Researcher: The binder covers a helical face and neighbouring loops of a response regulator receiver protein from Alphaproteobacteria.

The target is: MTARRIIHIVDDEAIVRASIVSLVQAHGPFECREYADGEACLAVIDAIEPGCVVLDLQLDEVGGSKLIRALAERQDRFRMVVVTGLSDLATAIEAFRLGAVDFLHKPYEMRALLDAIDRGFHLLEQGGEPPALVAEARARLARLTPDEARVLALLIQGGTNQDIARMLGVDSRKVQIDRARALAAIDAPSILAAIRTAAIAGWPPAAG

The starting minibinder is: DIREALQSLFDLMEEVEREAKEEGDDLYPELRDLREEYRRLLERFKETGDEEIIKELEDAQIKFLEAVIERRRRRRR

Modelled complex:
Amino acid sequence: MTARRIIHIVDDEAIVRASIVSLVQAHGPFECREYADGEACLAVIDAIEPGCVVLDLQLDEVGGSKLIRALAERQDRFRMVVVTGLSDLATAIEAFRLGAVDFLHKPYEMRALLDAIDRGFHLLEQGGEPPALVAEARARLARLTPDEARVLALLIQGGTNQDIARMLGVDSRKVQIDRARALAAIDAPSILAAIRTAAIAGWPPAAG
Amino acid sequence: DIREALQSLFDLMEEVEREAKEEGDDLYPELRDLREEYRRLLERFKETGDEEIIKELEDAQIKFLEAVIERRRRRRR
Repeated sequence: MTARRIIHIVDDEAIVRASIVSLVQAHGPFECREYADGEACLAVIDAIEPGCVVLDLQLDEVGGSKLIRALAERQDRFRMVVVTGLSDLATAIEAFRLGAVDFLHKPYEMRALLDAIDRGFHLLEQGGEPPALVAEARARLARLTPDEARVLALLIQGGTNQDIARMLGVDSRKVQIDRARALAAIDAPSILAAIRTAAIAGWPPAAG
Repeated sequence: DIREALQSLFDLMEEVEREAKEEGDDLYPELRDLREEYRRLLERFKETGDEEIIKELEDAQIKFLEAVIERRRRRRR
């Protein structure tokens, strides 16, 4: 008997939910459950089936925040993929710190969403990221110089270039350089890709 | 069933298009054109069963979602 893969979709726009349903059903034997807001999902969170949760942070701020925290406390049952129309890097960083598998901007790339969902199910079914994926992420992060690592670690905690420059006692131009070098060193095409790599690796190992 | 999911998405595209028209939304012509593109692809898929058309449907739905997101962004202003 094959385990059922349930995807819980939380978004206030029916067309967005329907779009995700059609995408995942074209690419695997997924069962979908839909919720119009975070409160609706939260109200039943202890009764619904384990699975991957695709949620939009554009829900009301309170409802979405409560749901994310509730999911973060239930990682044995749920793994979340965040999708949002907002381009707020600070929000993305917080989602990853709370255990999101990935953070995607709307309109999401289909491959990116499917990959995030597959990783979410791997985490649920195998209890962790694939060892090869973790090893690869850690090998990439090992390429960082100490300066690059300090800049990336502070960026992951939500620091702006100006904040990081102040905290490290360097000018912001050096922060920009070290940031770009860090991304290049780990083969990350974007800040979000770097954050994703760090999350997979459990990096940095100390809580910040 | 993928066919049901694709049809349900189309029905919602029509609803979004209708709302945009009623509101006089500047994005109505784009939504109309994208919904019509999706309709033609969906009819071809229903007629042929050609799974390559699913890729075209996915591309069309993303374009439609881009317009939906832009419409929501403008309304927040």

How do they meet?

Modeller: The binder's first and third helices lie across target Ile15, Ser19 and Ser22, and the third reaches the target loop from Lys106 to Tyr108. Every structure and binding effect we discuss is computed, not measured.

Researcher: In the binder's third helix, Glu66 rests on target Pro107. What does Glu66 to Asp do?

Modeller: It is predicted to be harmless, without gain, so the start remains the running best. The shorter acid still reaches Pro107.

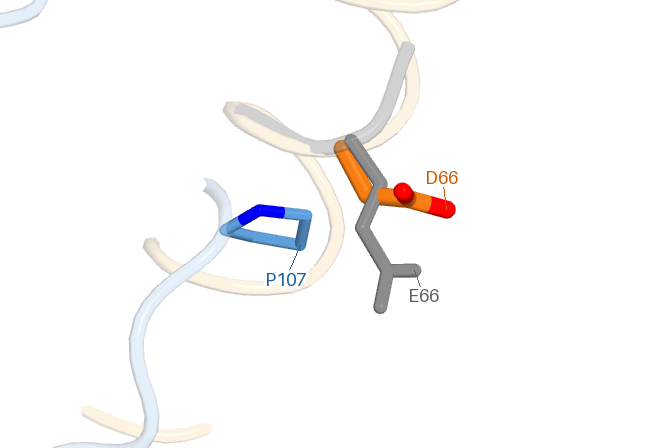
Glu66 to Asp beside target Pro107, with the old side chain gray, the new orange and the target blue. These views use one predicted model apiece and draw its polar contacts as dashes; some don't hold up in repeat predictions, and the text doesn't count them.

Researcher: And Ala5 to Ile with Gln61 to Phe? Ala5 touches target Ser22, while Gln61 hydrogen-bonds to target Ser19 and Ser22.

Modeller: The pair is predicted to be very damaging. No reliable bound arrangement emerges, so contacts cannot explain why.

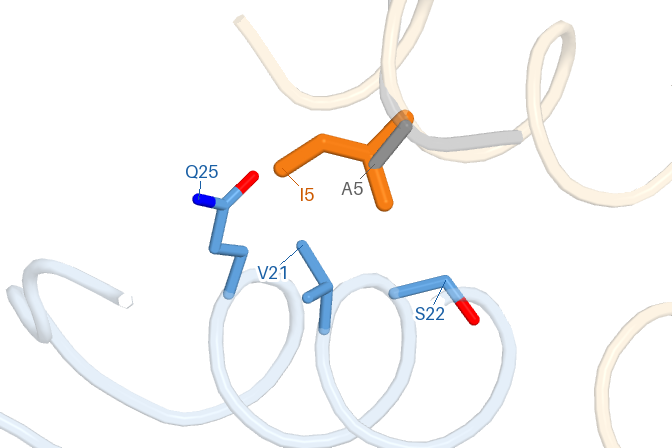
Ala5 to Ile, overlaid on the earlier pose, near target Val21, Ser22 and Gln25.

Researcher: What about Ile69 to Phe, where isoleucine lies against target Lys106 and Pro107?

Modeller: This mutant is expected to be a stronger binder and becomes the running best. The ring keeps both contacts and takes over target Val16 from binder Leu65, probably bridging helix and loop better.

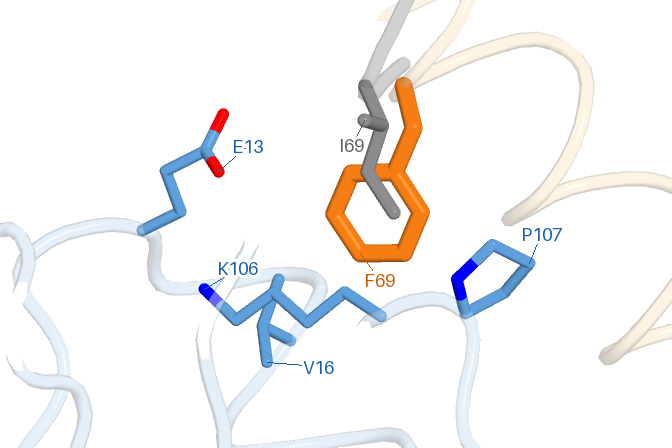
Ile69 to Phe among target Val16, Lys106 and Pro107.

Researcher: Leu12 touches target Ala14 and Ile15. Suppose Leu12 to Tyr accompanies Gln61 to Thr, replacing the serine-bonding glutamine?

Modeller: That is computed to be highly unfavorable. Tyr12 adds target Ala18, and Thr61 touches target Ser19 and Leu23 without the hydrogen bonds. Threonine may be too short, though either substitution could be responsible.

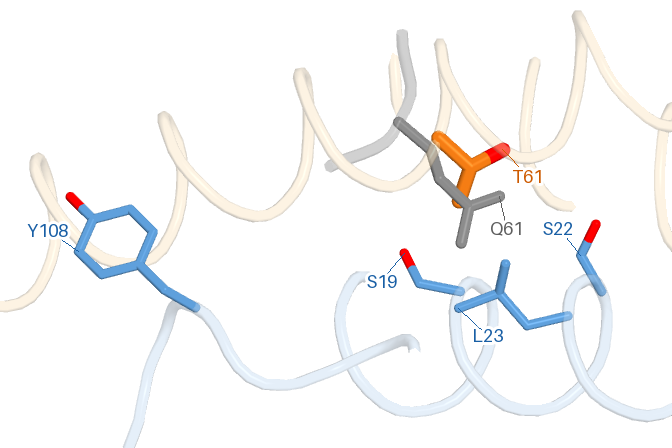
Gln61 to Thr near target Ser19, Ser22 and Leu23.

Researcher: Leu9, in the first helix, covers target Ile15, Ala18 and Ser19. How does Leu9 to Val fare?

Modeller: It is predicted to be tolerated but is not kept. Valine retains only Ala18; new third-helix contacts may compensate.

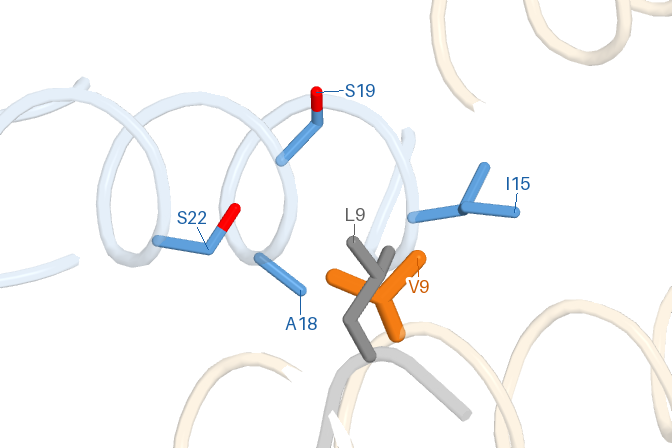
Leu9 to Val beside target Ile15, Ala18 and Ser19.

Researcher: And Leu6 to Thr with Val68 to Ala? Leu6 grazes target Ser22, and Val68 meets target Ile15.

Modeller: Together they are predicted to weaken binding greatly. Thr6 still grazes the serine, while Ala68 has no lasting contact. Lost nonpolar cover over Ile15 may contribute.

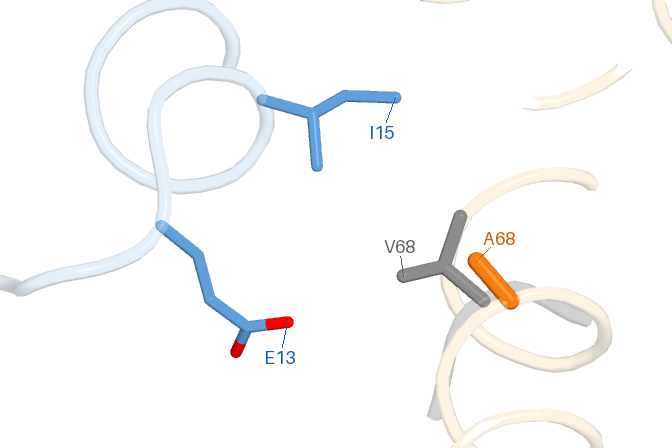
Val68 to Ala near target Glu13 and Ile15.

Researcher: What of Ala5 to Ile with Phe69 to Leu? Ala5 now touches target Val21 and Ser22; Phe69 spans target Val16, Lys106 and Pro107.

Modeller: This mutant is expected to be a much weaker binder. Ile5 adds target Gln25, but Leu69 keeps only Lys106. Losing the ring or crowding at binder position 5 could explain it.

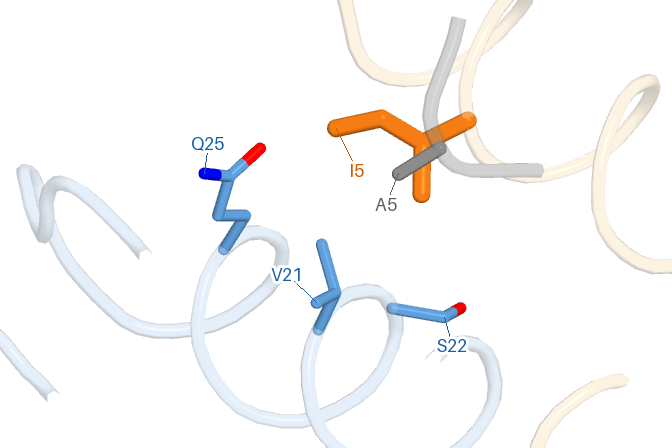
Ala5 to Ile facing target Val21, Ser22 and Gln25.

Researcher: Does Gln61 to His alone matter, given glutamine's bonds to both target serines?

Modeller: It is predicted to be harmful. Histidine bonds to target Ser19 but loses that residue's backbone and Ser22, perhaps because a rigid ring adapts poorly.

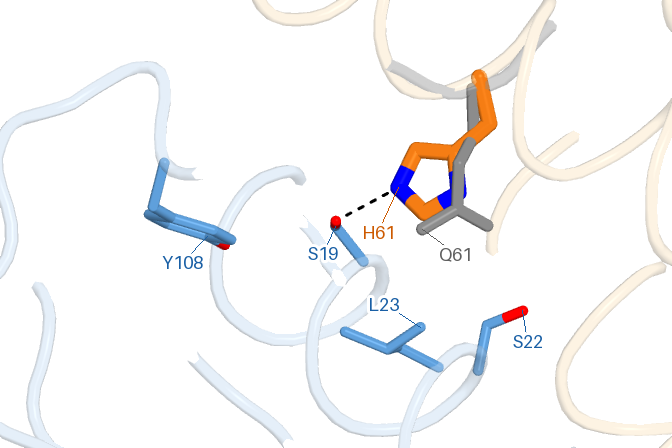
Gln61 to His beside target Ser19 and Ser22.

Researcher: And Gln61 to Met at those serines, plus Ile2 to Leu? Ile2 contacts target Ser22, Gln25 and Ala26.

Modeller: The combination is predicted to be advantageous, and both join the running best. Leu2 touches Ala26, while Met61 lies against target Ser19 and Tyr108. Flexible nonpolar packing may replace the hydrogen bonds, though neither substitution can be credited alone.

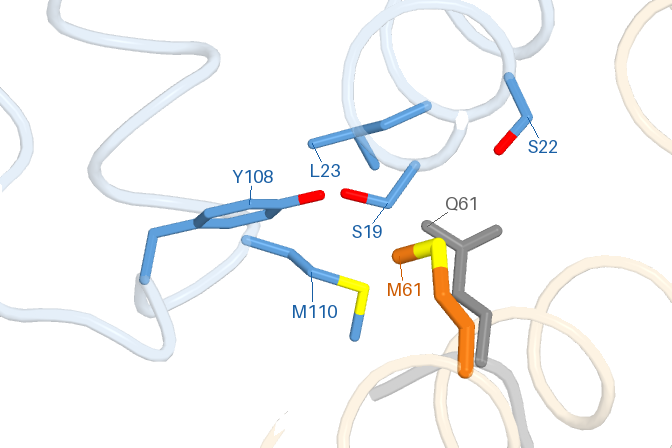
Gln61 to Met near target Ser19, Leu23 and Tyr108.

Researcher: The binder's own Val16 just brushes target Ile15. What follows from Val16 to Leu?

Modeller: It is predicted to weaken binding sharply. The binder has no dependable placement, leaving no contacts to interpret; the longer side chain may not fit.

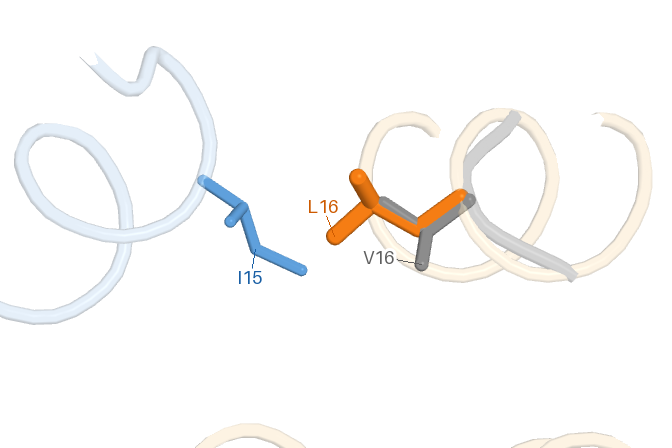
Binder Val16 to Leu, overlaid on the earlier pose, near target Ile15.

Researcher: And Lys55 to Glu, at a third-helix position without lasting target contact?

Modeller: The charge reversal is computed to be neutral and is not adopted. Glutamate finds no partner either, which probably explains it.

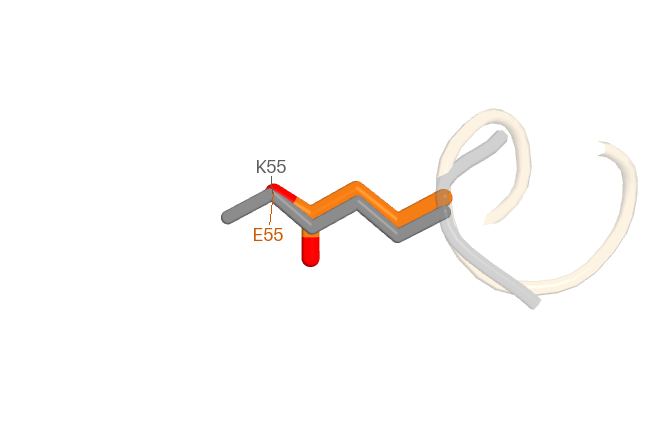
Lys55 to Glu, with no target residue close enough to draw.

Researcher: Consider Leu2 to Lys with Arg72 to Asp. Leu2 touches target Ala26, and Arg72 forms a salt bridge with target Glu13.

Modeller: These are predicted to be severely damaging. Lys2 keeps its contact, but Asp72 puts negative charge beside Glu13. Repulsion replacing attraction is a likely contributor.

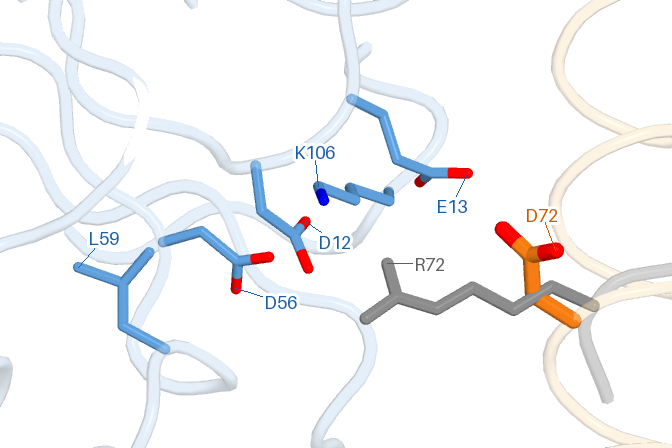
Arg72 to Asp near target Asp12, Glu13 and Lys106.

Researcher: What about Asp1 to Ser with Phe45 to Tyr? Asp1 makes a backbone hydrogen bond with target Gln25; Phe45, in the second helix, has no stable target partner.

Modeller: They are predicted to be harmless, and neither is kept. Ser1 only skims Gln25 and Tyr45 stays unengaged, suggesting both positions are peripheral.

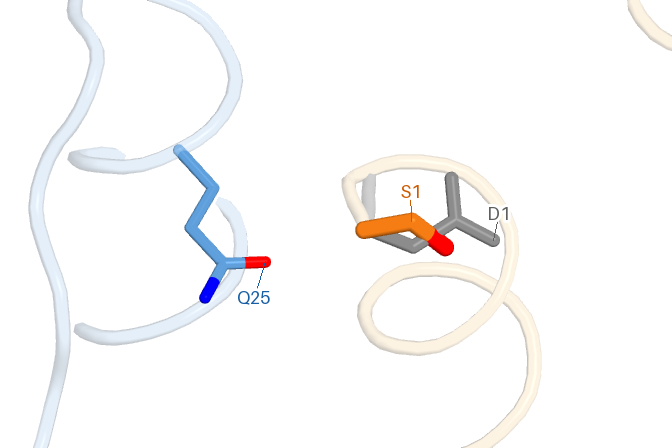
Asp1 to Ser beside target Gln25.

Researcher: And Asp1 to Leu at that glutamine, with Phe69 to Tyr where the ring spans the target's helix and loop?

Modeller: This pairing is computed to be unfavorable. Leu1 rests on target Gln25, and Tyr69 keeps the ring's contacts while hydrogen-bonding to target Lys106. However, binder Ile62 and Leu65 lose target Tyr108, which may outweigh that bond.

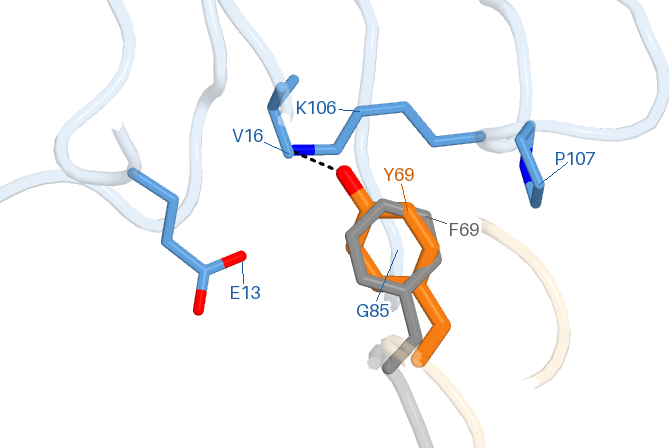
Phe69 to Tyr among target Val16, Lys106 and Pro107.

Researcher: How about Leu9 to Phe, where leucine covers target Ile15, Ala18 and Ser19?

Modeller: A far weaker binder is expected. The ring meets target Ser19 and Ser22 and the binder shifts, suggesting too much bulk for the original fit.

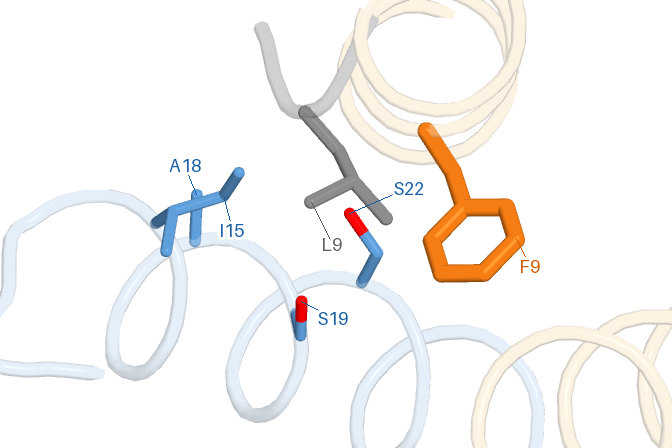
Leu9 to Phe near target Ile15, Ala18, Ser19 and Ser22.

Researcher: What does Asp1 to Ser do alone, given the backbone bond with target Gln25?

Modeller: It is predicted to be tolerated, leaving the running best unchanged. Serine hardly touches Gln25, so that bond seems dispensable.

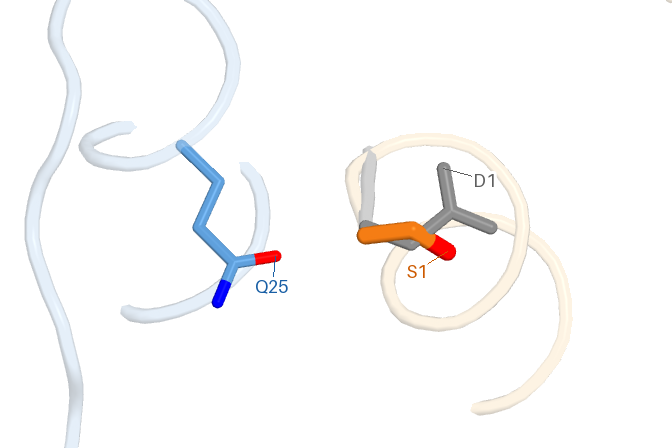
Asp1 to Ser next to target Gln25.

Researcher: And Leu6 to Lys with Glu58 to Gln? Leu6 grazes target Ser22; Glu58 hydrogen-bonds to target His27 and touches target Met110.

Modeller: The two are predicted to be very harmful. Lys6 gains a hydrogen bond to Ser22, while Gln58 keeps Met110 but loses the histidine bond. That loss may matter, as may replacing a nonpolar leucine.

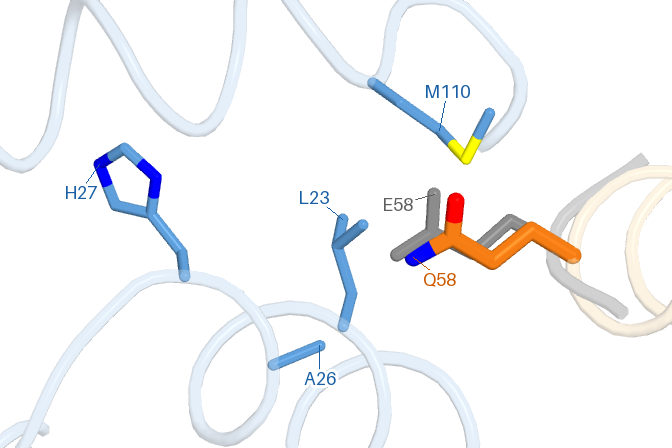
Glu58 to Gln beside target His27 and Met110.

Researcher: What about Leu12 to Ala with Val68 to His? Leu12 contacts target Ala14 and Ile15, while Val68 now only brushes target Glu13 and Ile15.

Modeller: This mutant is predicted to strengthen binding and becomes the running best. Both new residues touch Ile15, and His68 hydrogen-bonds to Glu13. That bond may help, with alanine perhaps making room, but their effects are not separated.

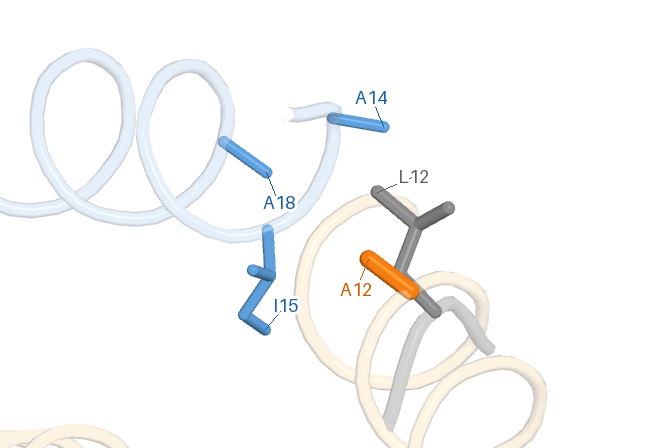
Leu12 to Ala near target Ala14, Ile15 and Ala18.

Researcher: Which design is best overall?

Modeller: The one carrying Ile2 to Leu, Leu12 to Ala, Gln61 to Met, Val68 to His and Ile69 to Phe. It is expected to be a much stronger binder than the start.

Its sequence is: DLREALQSLFDAMEEVEREAKEEGDDLYPELRDLREEYRRLLERFKETGDEEIIKELEDAMIKFLEAHFERRRRRRR

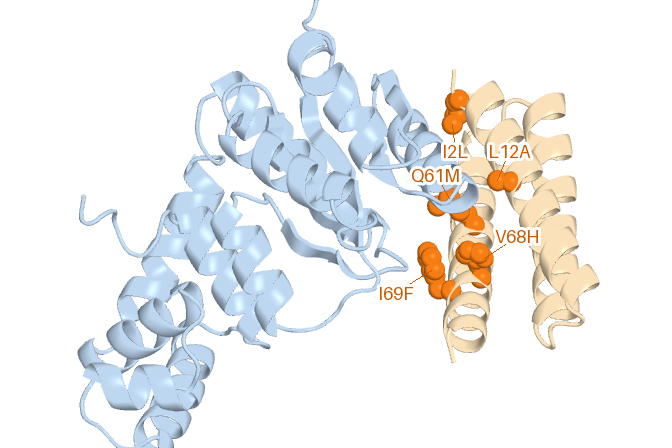
The final complex, target pale blue and binder pale orange, with substituted side chains as orange spheres.

Researcher: What does this target want from a binder?

Modeller: The predictions favor nonpolar packing with polar anchors at the edges. Binder Phe69 spans target Val16, Lys106 and Pro107, and a long, flexible side chain at binder position 61 suits target Ser19, with methionine doing best alongside binder Leu2. Modest nonpolar residues at binder positions 5, 9, 12 and 16 fit the target helix. The favored design also pairs binder His68 and Arg72 with target Glu13, and binder Glu58 with target His27.

In the binder, the predictions argue against phenylalanine at 9, leucine at 16 and histidine at 61. Less certainly, because these come only in paired substitutions, they disfavor extra bulk at 5 or 12, polar residues at 6, alanine at 68, replacing Phe69, and an acid at 72.